User: The target is a DUF5839 family protein from Liquorilactobacillus hordei.

Target sequence: MYTSINTILAKHLANDKIYMWFIPKGIGRSRAKIGKIAYVATTHGTKTVKIVGVANVKHASKKFKNVFKILD

Starting antibody Fv, numbered sequentially along each chain: VH: QVQLVQSGAEVKKPGASVKVSCKASGYTFTDYFLHWVRQAPGQGLEWMGYILALNGYIEYNQKFKDRVTMTRDTSTSTVYMELSSLRSEDTAVYYCARLSGDGSPKSYWGQGTLVTVSS VL: DVVMTQSPLSLPVTLGQPASISCRSSQSFVARDGNTYLHWFQQRPGQSPRRLIYKVSDRVSGVPDRFSGSGSGTDFTLKISRVEAEDVGVYYCSQASLEPYTFGGGTKVEIK

Predicted complex (target, then binder):
């Protein structure tokens, strides 16, 4: 059994709606854990989000904007 | 339109538990957190925690962590808050709320559920 | 926990006159994105709360422009420039920058 994670579910700070972002290879997908902070691409520039879930989504790179960094 | 409809008032004795429900409609339930906030009679608001409808991720206010359980049922678009080992100071109106989302700062609150704890 | 302290607790105001409500925090609460999530809620008699102001000074859509918020650091203010009868109720500040989220004790606005 494998678990391959390529997507985060996350919320903007002080916001109740969740969204999804694609995790490009090479930025440390193993650090994508619930409770961690990430910097993500949005139509309004880079934003800070809290990770509240992870997933493996087919064609995620075409569906979602990128995670830029996952903080420790 | 967003609506949050809560279960009715409850009267409990000290040491009992209470479970309050909050049925959501008018939005995609699984996309949002819902909060529980209580208000003792004549007093202010106190945040109890939140739950994500999609996967059940929860943060509790540490004050309540040992006595509160939040759950949800996605098939009925309903969240629940259960408070155990009730004391008289738990007498309050309990609200569920969606405090913001979709870039909108507008908040949506249930009508409140009065829980009275008395001997 | 960030303790939010409001003053006054009760604020009788003559109709048409200004009102000012203070909210002070026990510590700074700037979130990781640099924003201060200081909000103001109004609770009219017998109703659930509603948000008036978010992020210190931003008015929620549909809130009259007589309501304004200001402040920084640990000291914040809600002002009503000309109190109307519909403004009667209890006003709460809250912070949503740091968990647990916390509320002030409330300020009851009444017409005298």
């Amino acid at each position: 059994m494998y678990t391959s994670i390529n997507t985060i579910l996350a919320k903007h700070l002080a916001n109740d709606k969740i969204y999804m972002w694609f995790i490009p290879k090479g930025i440390g997908r193993s650090r994508a854990k619930i409770g961690k902070i990430a910097y993500v691409a949005t139509t309004h520039g880079t934003k800070t989000v809290k990770i509240v879930g992870v997933a493996n989504v087919k064609h995620a790179s075409k569906k979602f904007k990128n995670v830029f960094k996952i903080l420790d | 339109q967003v609506q949050l409809v809560q279960s009715g008032a409850e009267v409990k004795k000290p040491g009992a538990s209470v479970k309050v429900s909050c049925k959501a409609s008018g939005y995609t339930f699984t996309d949002y957190f819902l909060h529980w906030v209580r208000q003792a009679p004549g007093q202010g608001l106190e945040w109890m925690g939140y739950i994500l409808a999609l996967n059940g991720y929860i943060e509790y206010n540490q004050k309540f962590k040992d006595r509160v359980t939040m759950t949800r049922d996605t098939s009925t678009s309903t969240v629940y808050m259960e408070l155990s080992s009730l004391r008289s100071e738990d007498t309050a109106v309990y609200y569920c709320a969606r405090l913001s989302g979709d870039g909108s700062p507008k908040s949506y609150w249930g009508q409140g559920t009065l829980v009275t704890v008395s001997s | 926990d960030v303790v939010m302290t409001q003053s006054p607790l009760s604020l009788p105001v003559t109709l048409g006159q200004p009102a000012s409500i203070s909210c002070r925090s026990s510590q700074s609460f700037v979130a990781r994105d640099g924003n201060t999530y200081l909000h103001w809620f109004q609770q009219r008699p017998g109703q659930s709360p509603r948000r008036l102001i978010y992020k210190v000074s931003d008015r929620v859509s549909g809130v009259p422009d007589r309501f304004s918020g200001s402040g920084s650091g640990t000291d914040f203010t809600l002002k009503i420039s000309r109190v109307e009868a519909e403004d009667v109720g209890v006003y709460y500040c809250s912070q949503a920058s740091l968990e647990p989220y916390t509320f002030g004790g409330g300020t009851k606005v009444e017409i005298k």

All structures and effects here are predictions, with no binding measured. What does VH S100→T do?

Reply: It is predicted to weaken binding. Threonine touches target N15 but loses serine's hydrogen bond to the A14 backbone. VL Y37 gains a bond to target L13, while VH Y50 and L54 lose hold of target K50 and I18, respectively.

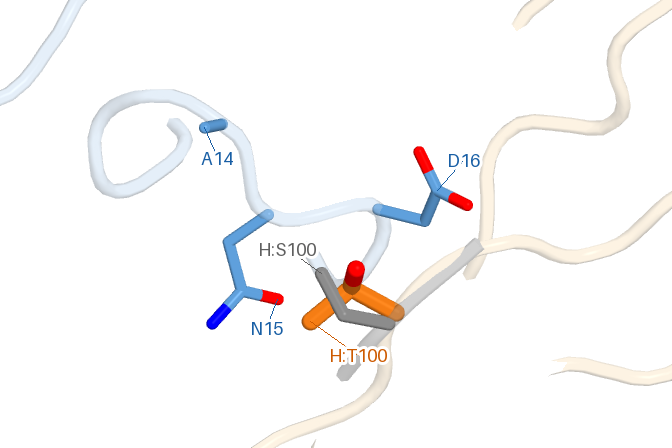
VH S100→T beside target A14, N15 and D16, with the old side chain gray, the new one orange and the target blue. Here and below, any dashes link polar atoms that lie close in one sampled model; the text counts only contacts that most of the models share.

User: What about VH L54→R?

Reply: Predicted affinity increases. This CDR-H2 residue keeps its contact with target I18 and now reaches L9, probably because arginine's long side chain can lie across both hydrophobic residues. R54 joins the parent sequence.

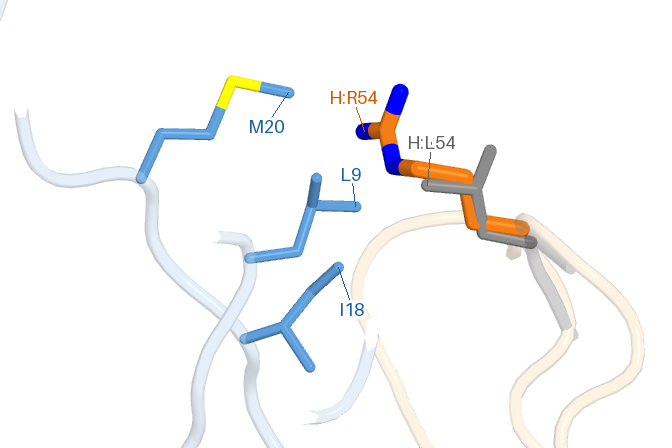
VH L54→R with target L9, I18 and M20.

User: And VH S100→T on this parent sequence?

Reply: Computed binding goes down. Threonine rests against target A14 and N15, but the hydrogen bond to A14 again disappears, and the added packing apparently does not compensate.

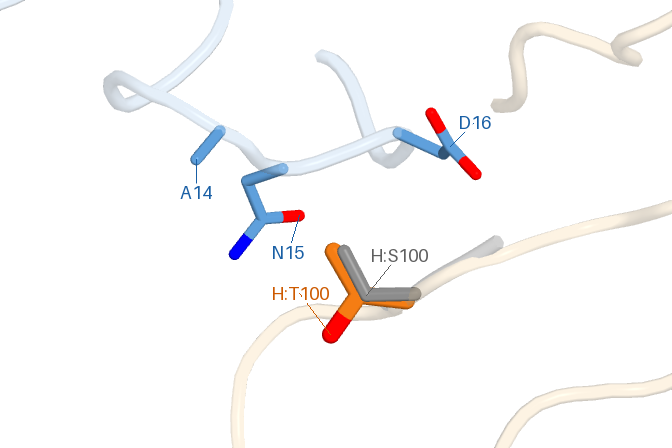
VH S100→T with target A14, N15 and D16.

User: How does VL D33→L fare?

Reply: Predicted affinity decreases. Aspartate in CDR-L1 sits against target L13 and T48, whereas leucine meets K47 instead, and VL R32 loses target I37. A greasier side chain seems to shift the loop rather than improve its fit.

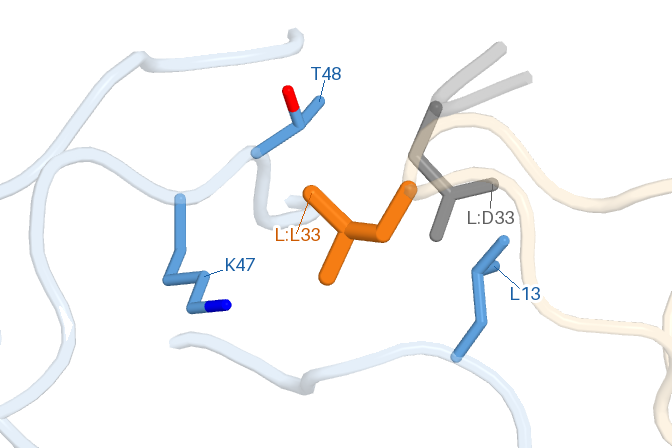
VL D33→L with target L13, K47 and T48.

User: What happens with VH D102→V?

Reply: This mutation is predicted to weaken binding. Valine cannot replace aspartate's hydrogen bond from CDR-H3 to target Y19. Its backbone bonds to target N15, but VH S100 loses its bond to A14.

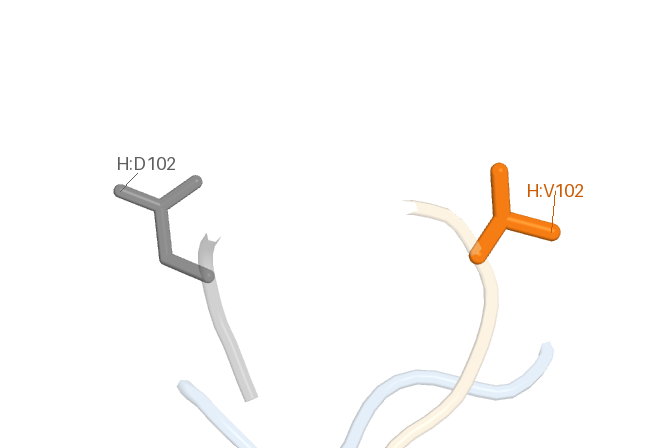
VH D102→V, with the old binder laid onto the new pose and no target residue close enough to draw.

User: And VL Y37→M?

Reply: Computed binding drops sharply. Tyrosine covers target L13 and A14, while methionine reaches only A14. VL R32, VL D33 and VH R54 also lose contacts, despite new ones elsewhere with target K11. The ring may help seat the whole interface.

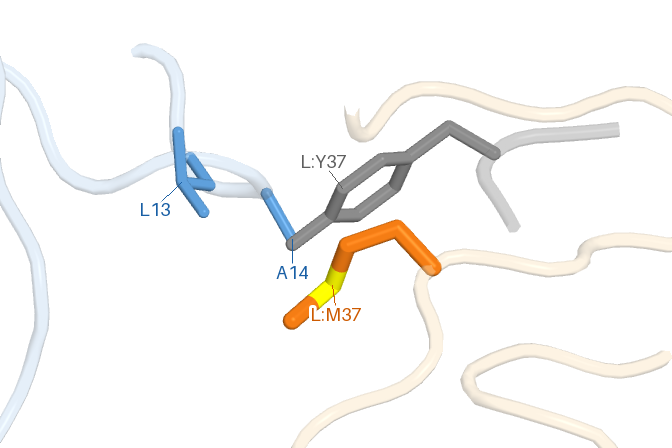
VL Y37→M with target L13 and A14.

User: What does VH G101→L do?

Reply: Predicted affinity decreases greatly. Glycine only grazes target N15 and K17. With leucine, positions 100 and 101 both bond to N15, but VH S100 loses its bond to target A14 and its backbone pairing with D16. The bulk probably distorts CDR-H3.

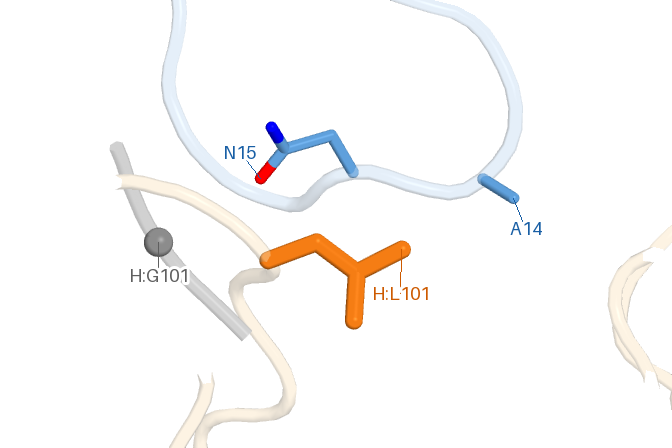
VH G101→L near target A14 and N15, with the old binder laid onto the new pose.

User: And VH G101→I?

Reply: It is predicted to weaken binding severely. The mutant cannot be placed reliably on the target, so its contacts are unknown. Both substitutions suggest that this position needs glycine's small size or flexibility.

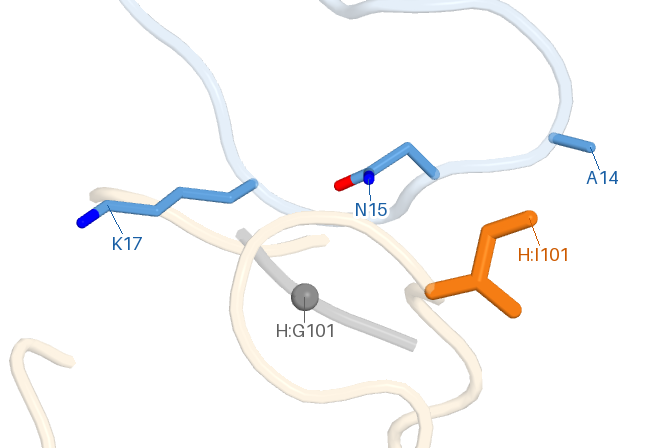
VH G101→I laid onto the parent sequence's pose, near target A14, N15 and K17.

User: How about VH D102→R?

Reply: Computed binding goes down. Arginine leans against target Y19 without hydrogen bonding to it, and puts a positive charge near K17. Like valine, it lacks the carboxylate that seems to suit this spot.

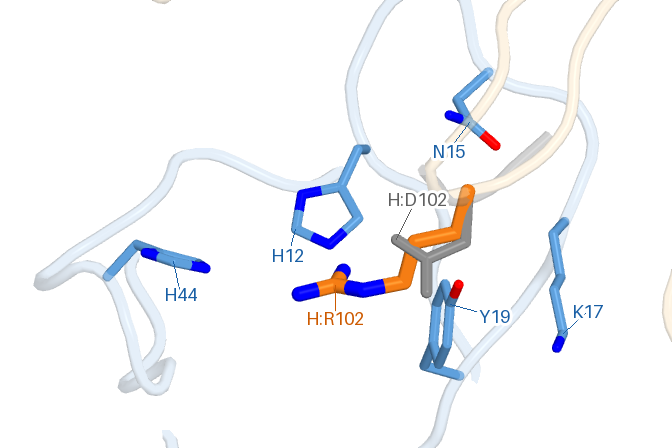
VH D102→R with target H12, N15, K17, Y19 and H44.

User: What is the effect of VH P105→Y?

Reply: It is predicted to strengthen binding. Proline makes no lasting contact, while tyrosine hydrogen bonds to target N15, plausibly giving CDR-H3 another anchor. VH S100 also switches from its backbone to its side chain in bonding to the target D16 backbone. Y105 is carried forward.

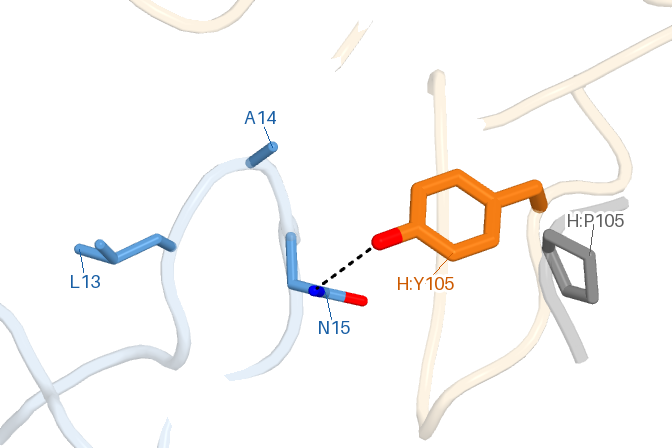
VH P105→Y with target L13, A14 and N15.

User: And VH S100→T with Y105 present?

Reply: This time predicted affinity increases, and T100 enters the parent sequence. Threonine again trades the bond to target A14 for contact with N15, while holding D16. VH D31 now touches target K17, and VL Y37 bonds to the L13 backbone. Similar changes accompanied the earlier losses, so contacts alone do not explain the reversal. Y105 may position the loop to accommodate the extra methyl group.

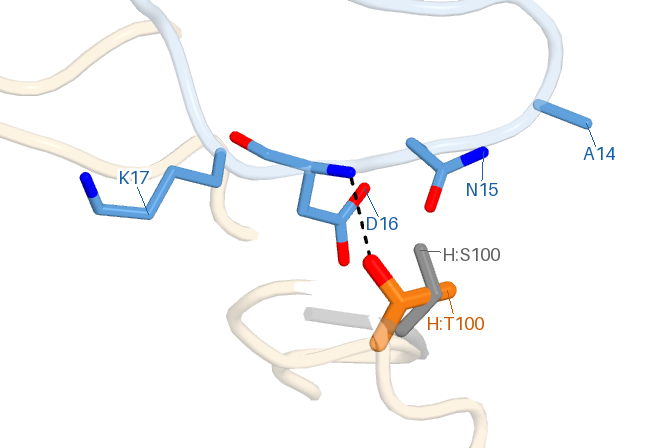
VH S100→T with target A14, N15, D16 and K17.

User: What about VH R54→P?

Reply: Computed binding falls steeply, and no trustworthy arrangement of the complex emerges. Proline lacks arginine's reach toward target L9 and I18 and may bend CDR-H2, though that explanation is tentative.

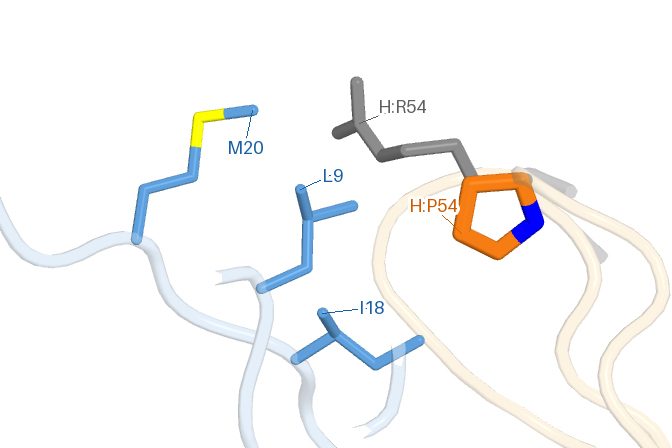
VH R54→P with target L9, I18 and M20.

User: How does VH G103→S fare?

Reply: Predicted affinity decreases markedly. Glycine just brushes target Y19, and serine finds no stable partner. VH T100 regains the bond to target A14 but leaves N15, D102 loses its bond to Y19, and D31 leaves K17. Glycine probably permits a loop shape that serine disfavors.

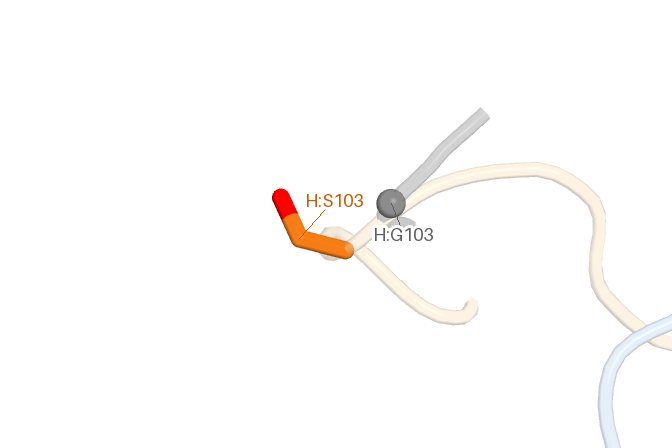
VH G103→S, with no target residue close enough to draw.

User: And VL Y37→N?

Reply: This is predicted to weaken binding substantially. Asparagine still touches target A14 but loses both the packing and the hydrogen bond with L13, and VH Y105 lets go of N15. Neither a flexible hydrophobic side chain nor a short polar one seems able to replace tyrosine.

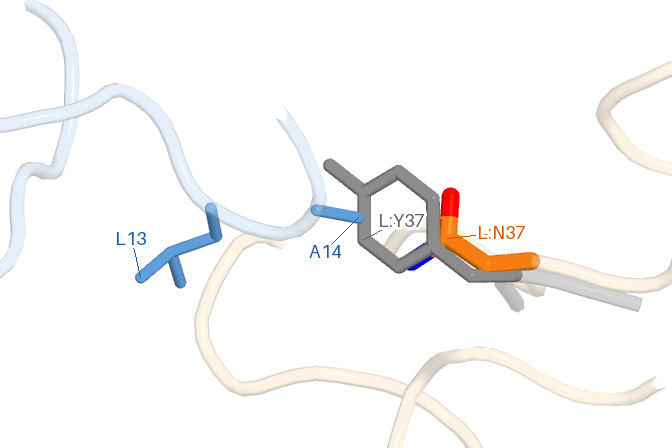
VL Y37→N with target L13 and A14.

User: What does VL R32→N do?

Reply: Computed binding goes down. Arginine lies against target I37, whereas asparagine only skims L13, I37 and T48, probably because it is too short.

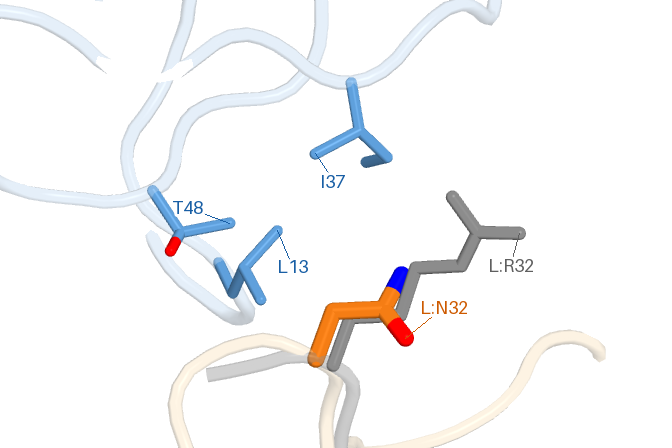
VL R32→N with target L13, I37 and T48.

User: Which design is best overall?

Reply: It is VH L54→R/S100→T/P105→Y, with a confidently modelled interface and much stronger predicted binding than the starting antibody.

Final sequence: VH: QVQLVQSGAEVKKPGASVKVSCKASGYTFTDYFLHWVRQAPGQGLEWMGYILARNGYIEYNQKFKDRVTMTRDTSTSTVYMELSSLRSEDTAVYYCARLTGDGSYKSYWGQGTLVTVSS VL: DVVMTQSPLSLPVTLGQPASISCRSSQSFVARDGNTYLHWFQQRPGQSPRRLIYKVSDRVSGVPDRFSGSGSGTDFTLKISRVEAEDVGVYYCSQASLEPYTFGGGTKVEIK

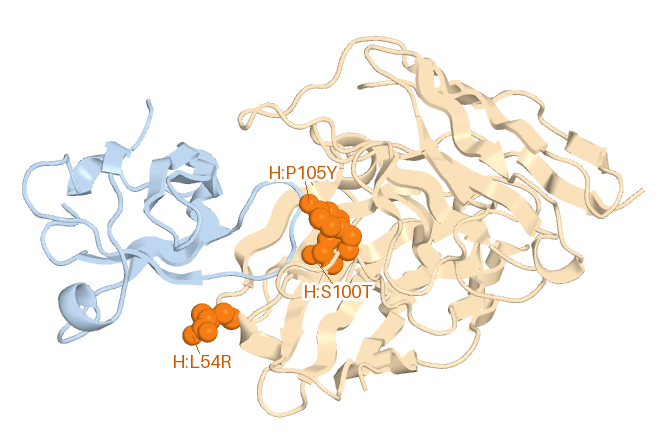
The final complex, with the target pale blue, the binder pale orange and the mutated side chains as orange spheres.

User: What does this target want from a binder?

Reply: The predictions favor a close, hydrogen-bonded fit around the target's L13 to I18 loop. VH F33, H35, L99 and T100 hold D16, tyrosine at VH 105 bonds to N15, and tyrosine at VL 37 covers L13 and A14. Threonine at VH 100 is favored only once Y105 is present. Aspartate at VH 102 pairs with K17 and bonds to Y19.

Around that loop, long arginines at VH 54 and VL 32 reach the target's hydrophobic L9, I18 and I37, and aspartate at VL 33 is preferred to leucine. VH F33, L52 and Y57 cover target V52, while VH Y50 and VL E99 engage K50, though none of these is tested by mutation.

The predictions argue against replacing the glycines at VH 101 and 103, removing the ring at VL 37 or the acid at VH 102, shortening VL 32, or placing proline at VH 54.